A lone tryptophan, on a strand just past a proline-rich loop, marks the binding site on this target, an ABM domain-containing protein. Beside it, helices present hydrophobic side chains and a pair of glutamates.

Target sequence: MYAALVTLTIDPAQAPAAAAALMDDILPRIRSAPGFLTGYWLEPVDGRGFSMTVFETEEQAHAATPPAVGWTAPGVTIESVEFRRVAVAVP

The binder is a nanobody, numbered sequentially along its chain, and starts as: QLQLVESGGGLVQAGGSMRLSCAASGSGRTIYGGWHRQAPGKQRELVAAINDLWTYYDDSVKGRFTISRDNTKNTVYLQMNSLKVEDTAVYYCARLKLSGGPETYWGQGTQVTVSS

Predicted complex (target, then binder):
């Protein structure tokens, strides 16, 4: 199991558009991705967001995560992307 | 070992079109394809990237450039339309392979020159 860890910034003026893009476009894509197990999109603090998505394999995690820092959706900019092997998971 | 062959560069008139290709040979699939460019006196910048789920474009090329791939040929393409003099740069292909840990492979670079 591999986790993709993403930090991002959200323009507060575009927060409704960012939320709509997450719910209507991004989540359906990720949930349908091969090997997707679970994901957490944390509530932003001071315009800073964080997400963790978990996949069966490292390849699947890389294939399903935005491919670059600076990737954008309406009001959202990816600031960092990191991949870590999951050592322990409990349901 | 992954070998990359870039092709398609050269001279083109402003407003014209050009397609770059990046064929990978060797064992294993690449999970990421990207194009970077470096103009004289500037930092190398990511122009476009593609993986299984997403595409990325720099704001300066959105609507004009299209990244694509053909997995049967292990090739990544960059279609460049409505070219501007500002697009003049050396374009580098980047590919990611994960066997034995993440490894990024770079092409040799191909010159794109846009004349006014």
């Amino acid at each position: 199991m591999y986790a993709a860890l993403v930090t991002l910034t959200i323009d507060p003026a575009q927060a409704p558009a960012a939320a709509a893009a997450l719910m209507d476009d991004i989540l359906p894509r990720i949930r349908s991705a091969p090997g997707f197990l679970t994901g957490y999109w944390l509530e932003p603090v001071d315009g800073r967001g964080f997400s963790m998505t978990v996949f069966e394999t490292e390849e699947q995690a890389h294939a399903a995560t935005p491919p670059a820092v600076g990737w954008t959706a309406p009001g959202v900019t990816i600031e960092s992307v990191e991949f870590r092997r999951v050592a322990v998971a409990v349901p | 070992q992954l070998q990359l062959v870039e092709s398609g560069g050269g001279l083109v008139q402003a407003g014209g079109s050009m397609r770059l290709s990046c064929a990978a040979s060797g064992s294993g699939r690449t999970i990421y394809g990207g194009w970077h460019r470096q103009a004289p006196g500037k930092q190398r910048e990511l122009v476009a990237a593609i993986n299984d789920l997403w595409t990325y474009y720099d704001d300066s090329v959105k609507g004009r450039f299209t990244i694509s791939r053909d997995n049967t040929k292990n090739t990544v393409y960059l279609q460049m339309n409505s070219l501007k003099v500002e697009d003049t740069a050396v374009y580098y292909c980047a590919r990611l392979k994960l066997s034995g840990g993440p490894e990024t492979y770079w092409g040799q670079g191909t010159q794109v020159t846009v004349s006014s």

Every structure and outcome here is computed rather than measured, so each statement about binding is a prediction drawn from a modelled interface.

At the start, the binder's CDR2, including N51 to Y56, follows the target from H62 to W71 and reaches the helix bearing I26 and I30. CDR1 and CDR3 approach target E59 and H62. Each variant is built on the running best and compared with it.

The replacements L53→F and Y56→D together are predicted to make the nanobody bind far worse. Binder L53 originally rests against target R29, I30, A33 and A64, and binder Y56 against A68, G70 and W71. The variant has no reliable pose, and the effects of the two replacements cannot be separated.

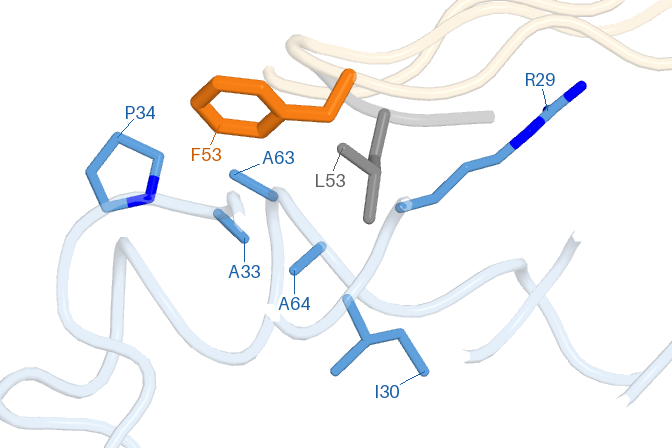
L53→F near target R29, I30, A33 and A64, with the old side chain gray, the new one orange and target residues blue. Throughout, dashed lines are the polar contacts of just the one model drawn; the description keeps to bonds found in a majority of the models.

Assessed for binding, the Y32→E variant is predicted to hold the target more strongly than the running best. Both side chains touch target P67 from CDR1, so the contacts do not explain the gain. E32 is carried forward.

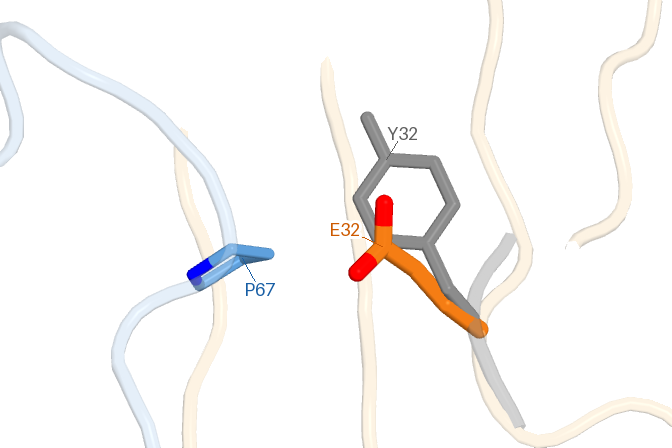
Y32→E beside target P67.

Should the binder carry T55→L, its affinity is expected to fall. Either residue hydrogen-bonds to target W71 through its backbone. The cause may lie within the binder, since β-branched threonine favors an extended backbone more than leucine does.

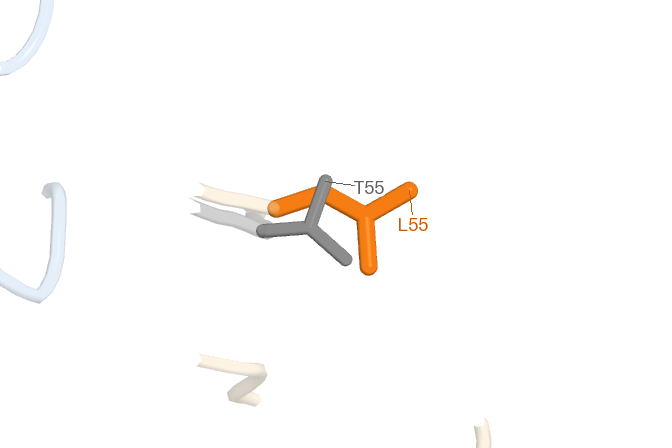
T55→L, with no target residue close enough to be drawn.

With W54→E in place, the modelled binder engages the target far worse than the running best does. Binder W54 nestles among target I26, R29, I30, T65, P66, P67 and W71 and hydrogen-bonds to the backbone of A64. Glutamate yields no dependable pose, plausibly because it brings a charge to a largely nonpolar hollow that it cannot fill.

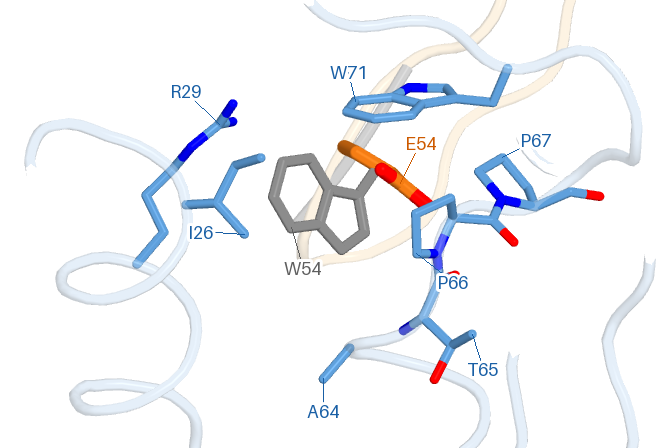
W54→E laid onto the earlier design's pose, among target I26, R29, P66 and W71.

The L96→K variant is a weaker predicted binder than the running best. In CDR3, L96 only grazes target H62, and lysine finds no lasting partner. Hydrogen bonds from binder N51 and L53 also shift or disappear, suggesting that a peripheral residue can affect how CDR2 sits.

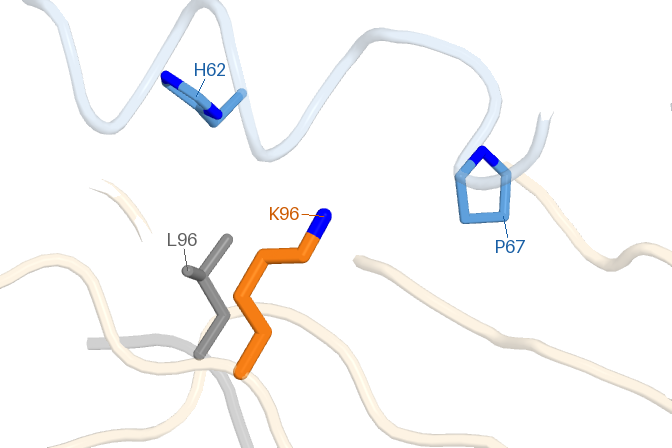
L96→K near target H62 and P67.

Combining I31→V with D52→L makes the nanobody bind better in the model. Binder V31 keeps target E59 but gives up H62 and A63. Binder L52 preserves the backbone hydrogen bond to target A63 and adds contact with P34, nonpolar neighbors that may suit leucine better than aspartate. Neither replacement can be credited alone, and both join the running best.

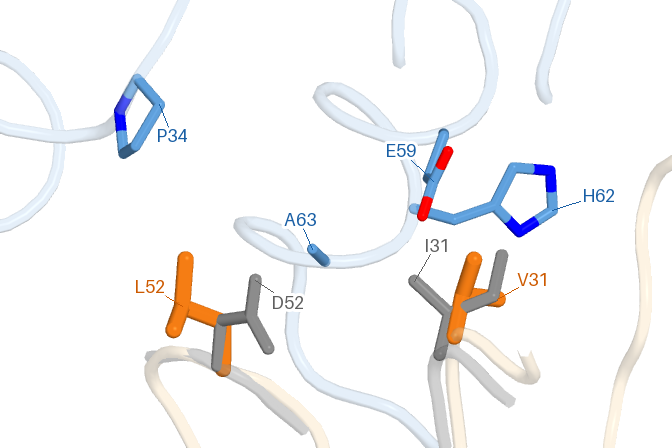
I31→V and D52→L with target P34, E59, H62 and A63.

For the variant with W54→S and T55→Y, computed binding is far weaker than for the running best. No trustworthy pose emerges. Serine cannot reproduce the broad packing of binder W54, though the bulkier residue at 55 may also contribute.

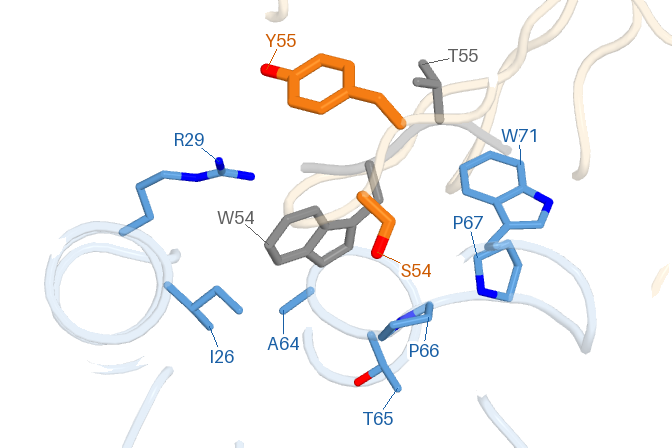
W54→S and T55→Y near target I26, P66, P67 and W71.

If the binder takes R29→V and W54→V, its predicted affinity drops sharply. The pair removes both the salt bridge from binder R29 to target E59 and the large ring at 54. The model cannot place this variant with confidence, and either loss could matter.

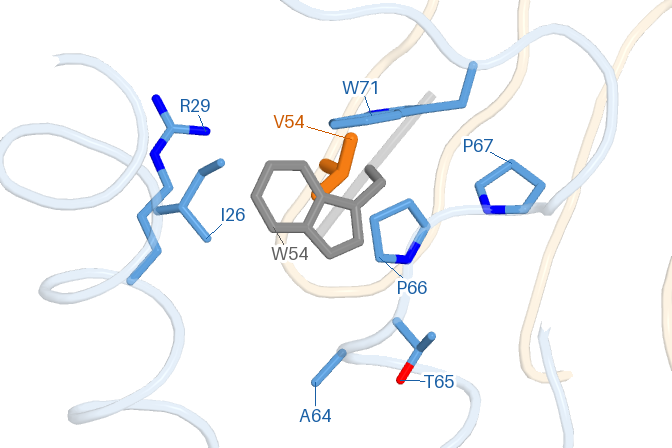
W54→V among target I26, R29, P66 and W71.

With W54→Y, the target is expected to be engaged far worse than by the running best. Tyrosine touches target A64 through P67 and W71, but loses I26, R29, I30 and the hydrogen bond to A64. An aromatic ring alone seems insufficient: tryptophan's larger indole spans the gap from loop to helix.

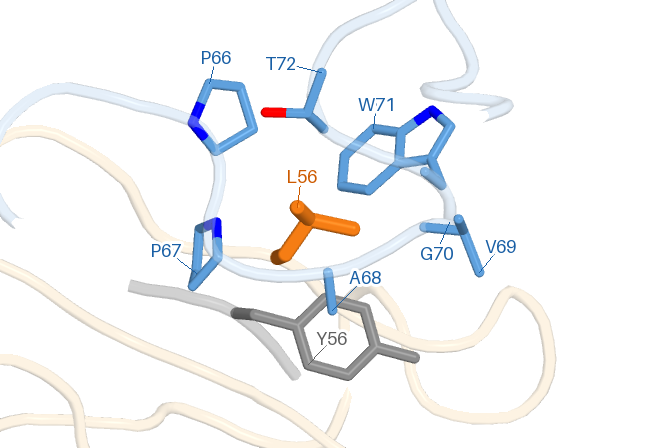
Y56→L beside target P66, P67, V69, G70 and T72.

The Y56→L variant, which precedes W54→Y in the series and shares its parent, is a far weaker predicted binder than the running best. Binder Y56 lies against target A68, G70 and W71. Leucine keeps G70 but shifts toward P66, P67, V69, T72 and I78, while binder W54 loses target R29 and I30. The new packing apparently costs CDR2 part of its hold on the helix.

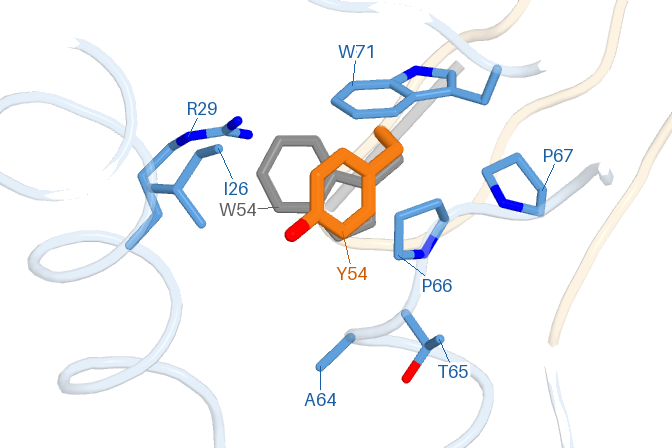
W54→Y among target I26, R29, A64, P66 and W71.

Together, N51→S and Y56→V are predicted to make the nanobody bind far worse. Binder N51 had hydrogen-bonded to the backbone of target H62 and T65, which a shorter serine may not reach, and valine lacks the ring that met target W71. No reliable pose is found, and the loss cannot be assigned to either replacement.

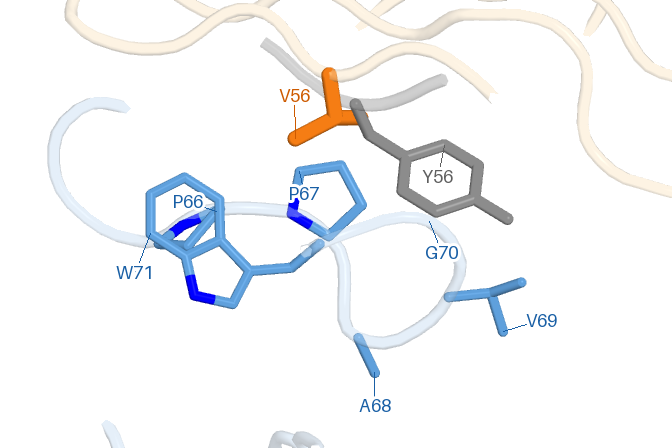
Y56→V near target A68, G70 and W71.

When the L53→G variant is assessed, its computed binding falls far below that of the running best. Binder L53 contacts target A64 and makes backbone hydrogen bonds with target R29 and A63. Glycine removes the side chain and loosens the backbone, either of which could explain why no convincing pose remains.

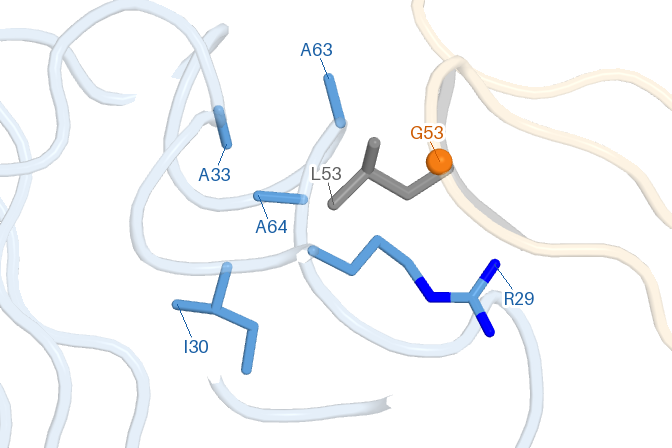
L53→G beside target R29, I30, A33, A63 and A64.

Should the binder carry Y56→D alone, its affinity is expected to fall steeply. Aspartate keeps target W71 but loses A68 and G70, and added contacts elsewhere in CDR2 do not compensate. A short, charged group seems poorly matched to this uncharged surface.

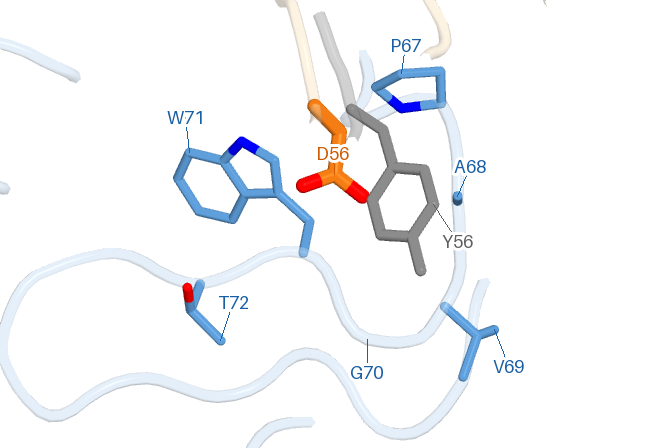
Y56→D near target A68, G70 and W71.

With L98→V in place, the modelled binder engages the target better than the running best does. Valine retains target E58, E59 and H62, while the backbone of binder G101 gains a hydrogen bond to E58 and binder P102 meets H62. The smaller side chain may let CDR3 settle closer, outweighing a lost backbone bond between binder L53 and target A63. V98 is carried forward.

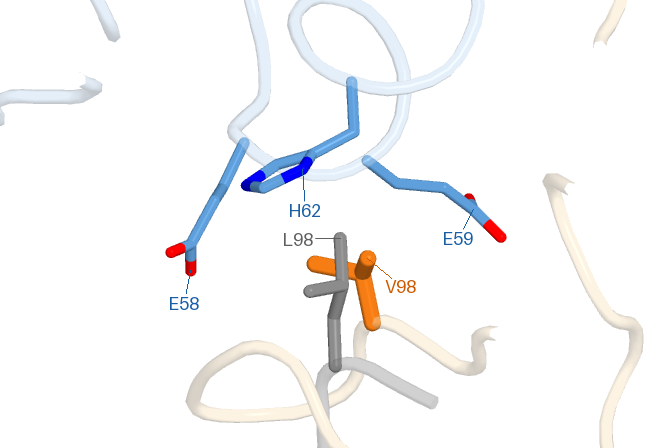
L98→V against target E58, E59 and H62.

The Y56→N variant is a much weaker predicted binder than the running best. Asparagine touches target P67 and hydrogen-bonds to the backbone of A68, but leaves G70 and W71. Binder T55 and G101 also lose their hydrogen bonds to the target, so the new polar contact looks like a poor trade.

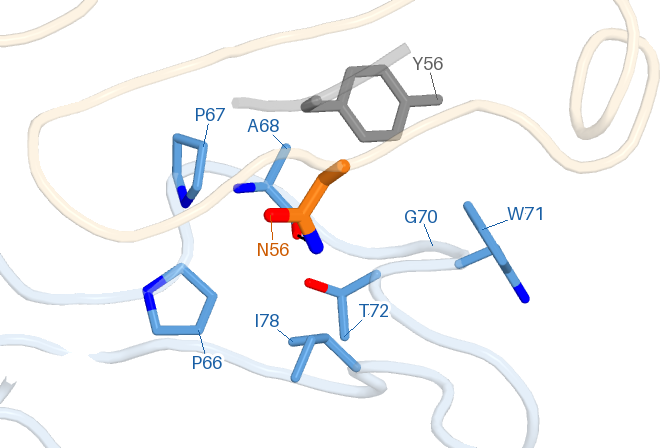
Y56→N near target P67, A68, G70 and W71.

The replacement L52→W leaves predicted binding about the same. Tryptophan keeps target P34 and A63 and also reaches E59 and Q60. There appears to be room for bulk here, but more contact need not bring a benefit, and L52 stays.

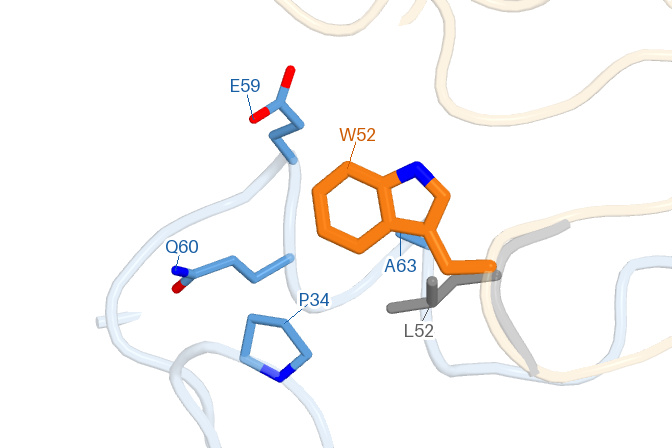
L52→W with target P34, E59, Q60 and A63.

For the V31→Y variant, computed binding is far weaker than for the running best. Binder V31 fits against target E59 and A63, whereas tyrosine gives no dependable pose. Its ring is probably too large for a space that accepts valine or isoleucine.

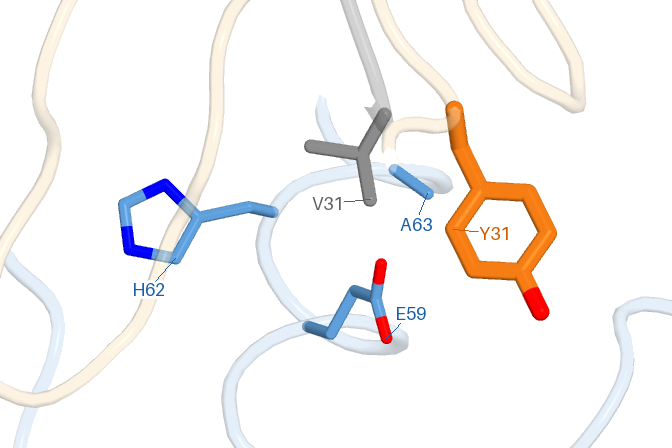
V31→Y beside target E59, H62 and A63.

If the binder carries Y56→W, its predicted affinity falls. Tryptophan keeps target A68 and hydrogen-bonds to the backbone of V69, but loses G70 and W71, and the hydrogen bonds from binder T55 and G101 disappear. The penalty is milder than with leucine, aspartate or asparagine, suggesting that another aromatic ring partly substitutes for tyrosine.

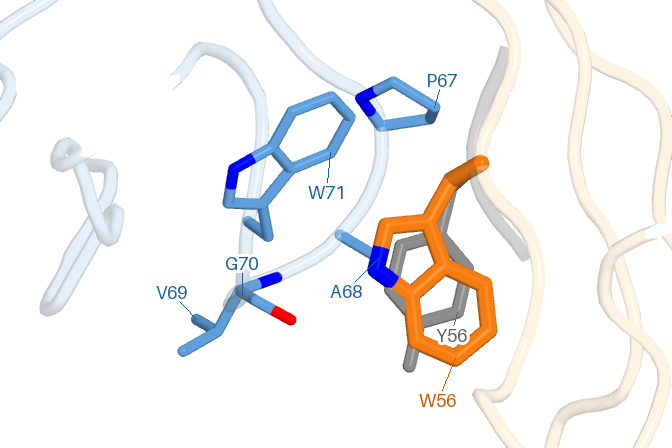
Y56→W near target A68, V69, G70 and W71.

With N51→A in place, the target is expected to be engaged far worse than by the running best. Binder N51 hydrogen-bonds to the backbone of target H62, A63 and T65. Alanine's side chain cannot do this, and the lack of a reliable pose suggests that the amide helps anchor CDR2.

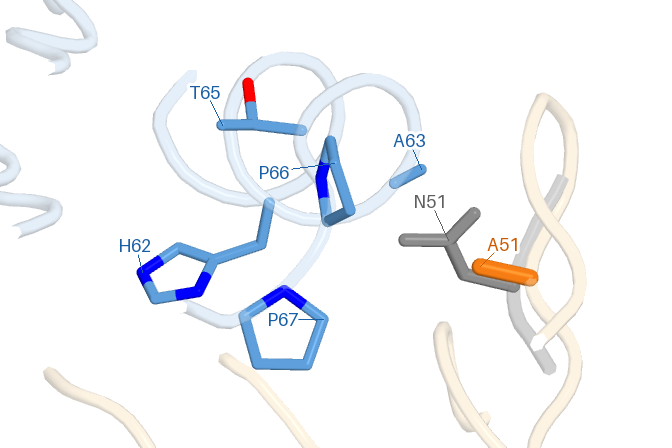
N51→A beside target H62, A63 and T65.

The best design overall carries I31→V, Y32→E, D52→L and L98→V. It is predicted to bind far better than the start, with a confidently modelled interface.

Its sequence is: QLQLVESGGGLVQAGGSMRLSCAASGSGRTVEGGWHRQAPGKQRELVAAINLLWTYYDDSVKGRFTISRDNTKNTVYLQMNSLKVEDTAVYYCARLKVSGGPETYWGQGTQVTVSS

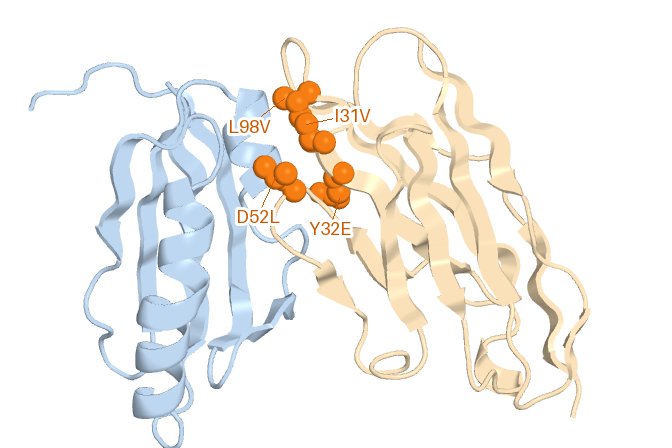
The final complex, with the target pale blue, the binder pale orange and the side chains that differ from the start as orange spheres.

The predictions favor an interface carried by the binder's CDR2. It needs asparagine at 51 to bond with the target backbone, leucine at 53 against the helices, tryptophan at 54 to span from target I26 and I30 to W71, and tyrosine at 56 against target A68, G70 and W71. Threonine is preferred to leucine at binder position 55, and position 52 accepts leucine or tryptophan.

Around this core, the favored binder has compact valines at 31 and 98, glutamate at 32 and leucine at 96, and it retains the salt bridge from its R29 to target E59. The models argue against a large ring at 31, lysine at 96, glycine at 53, removing the amide at 51, and exchanging the rings at 54 or 56, even for the other aromatics tried.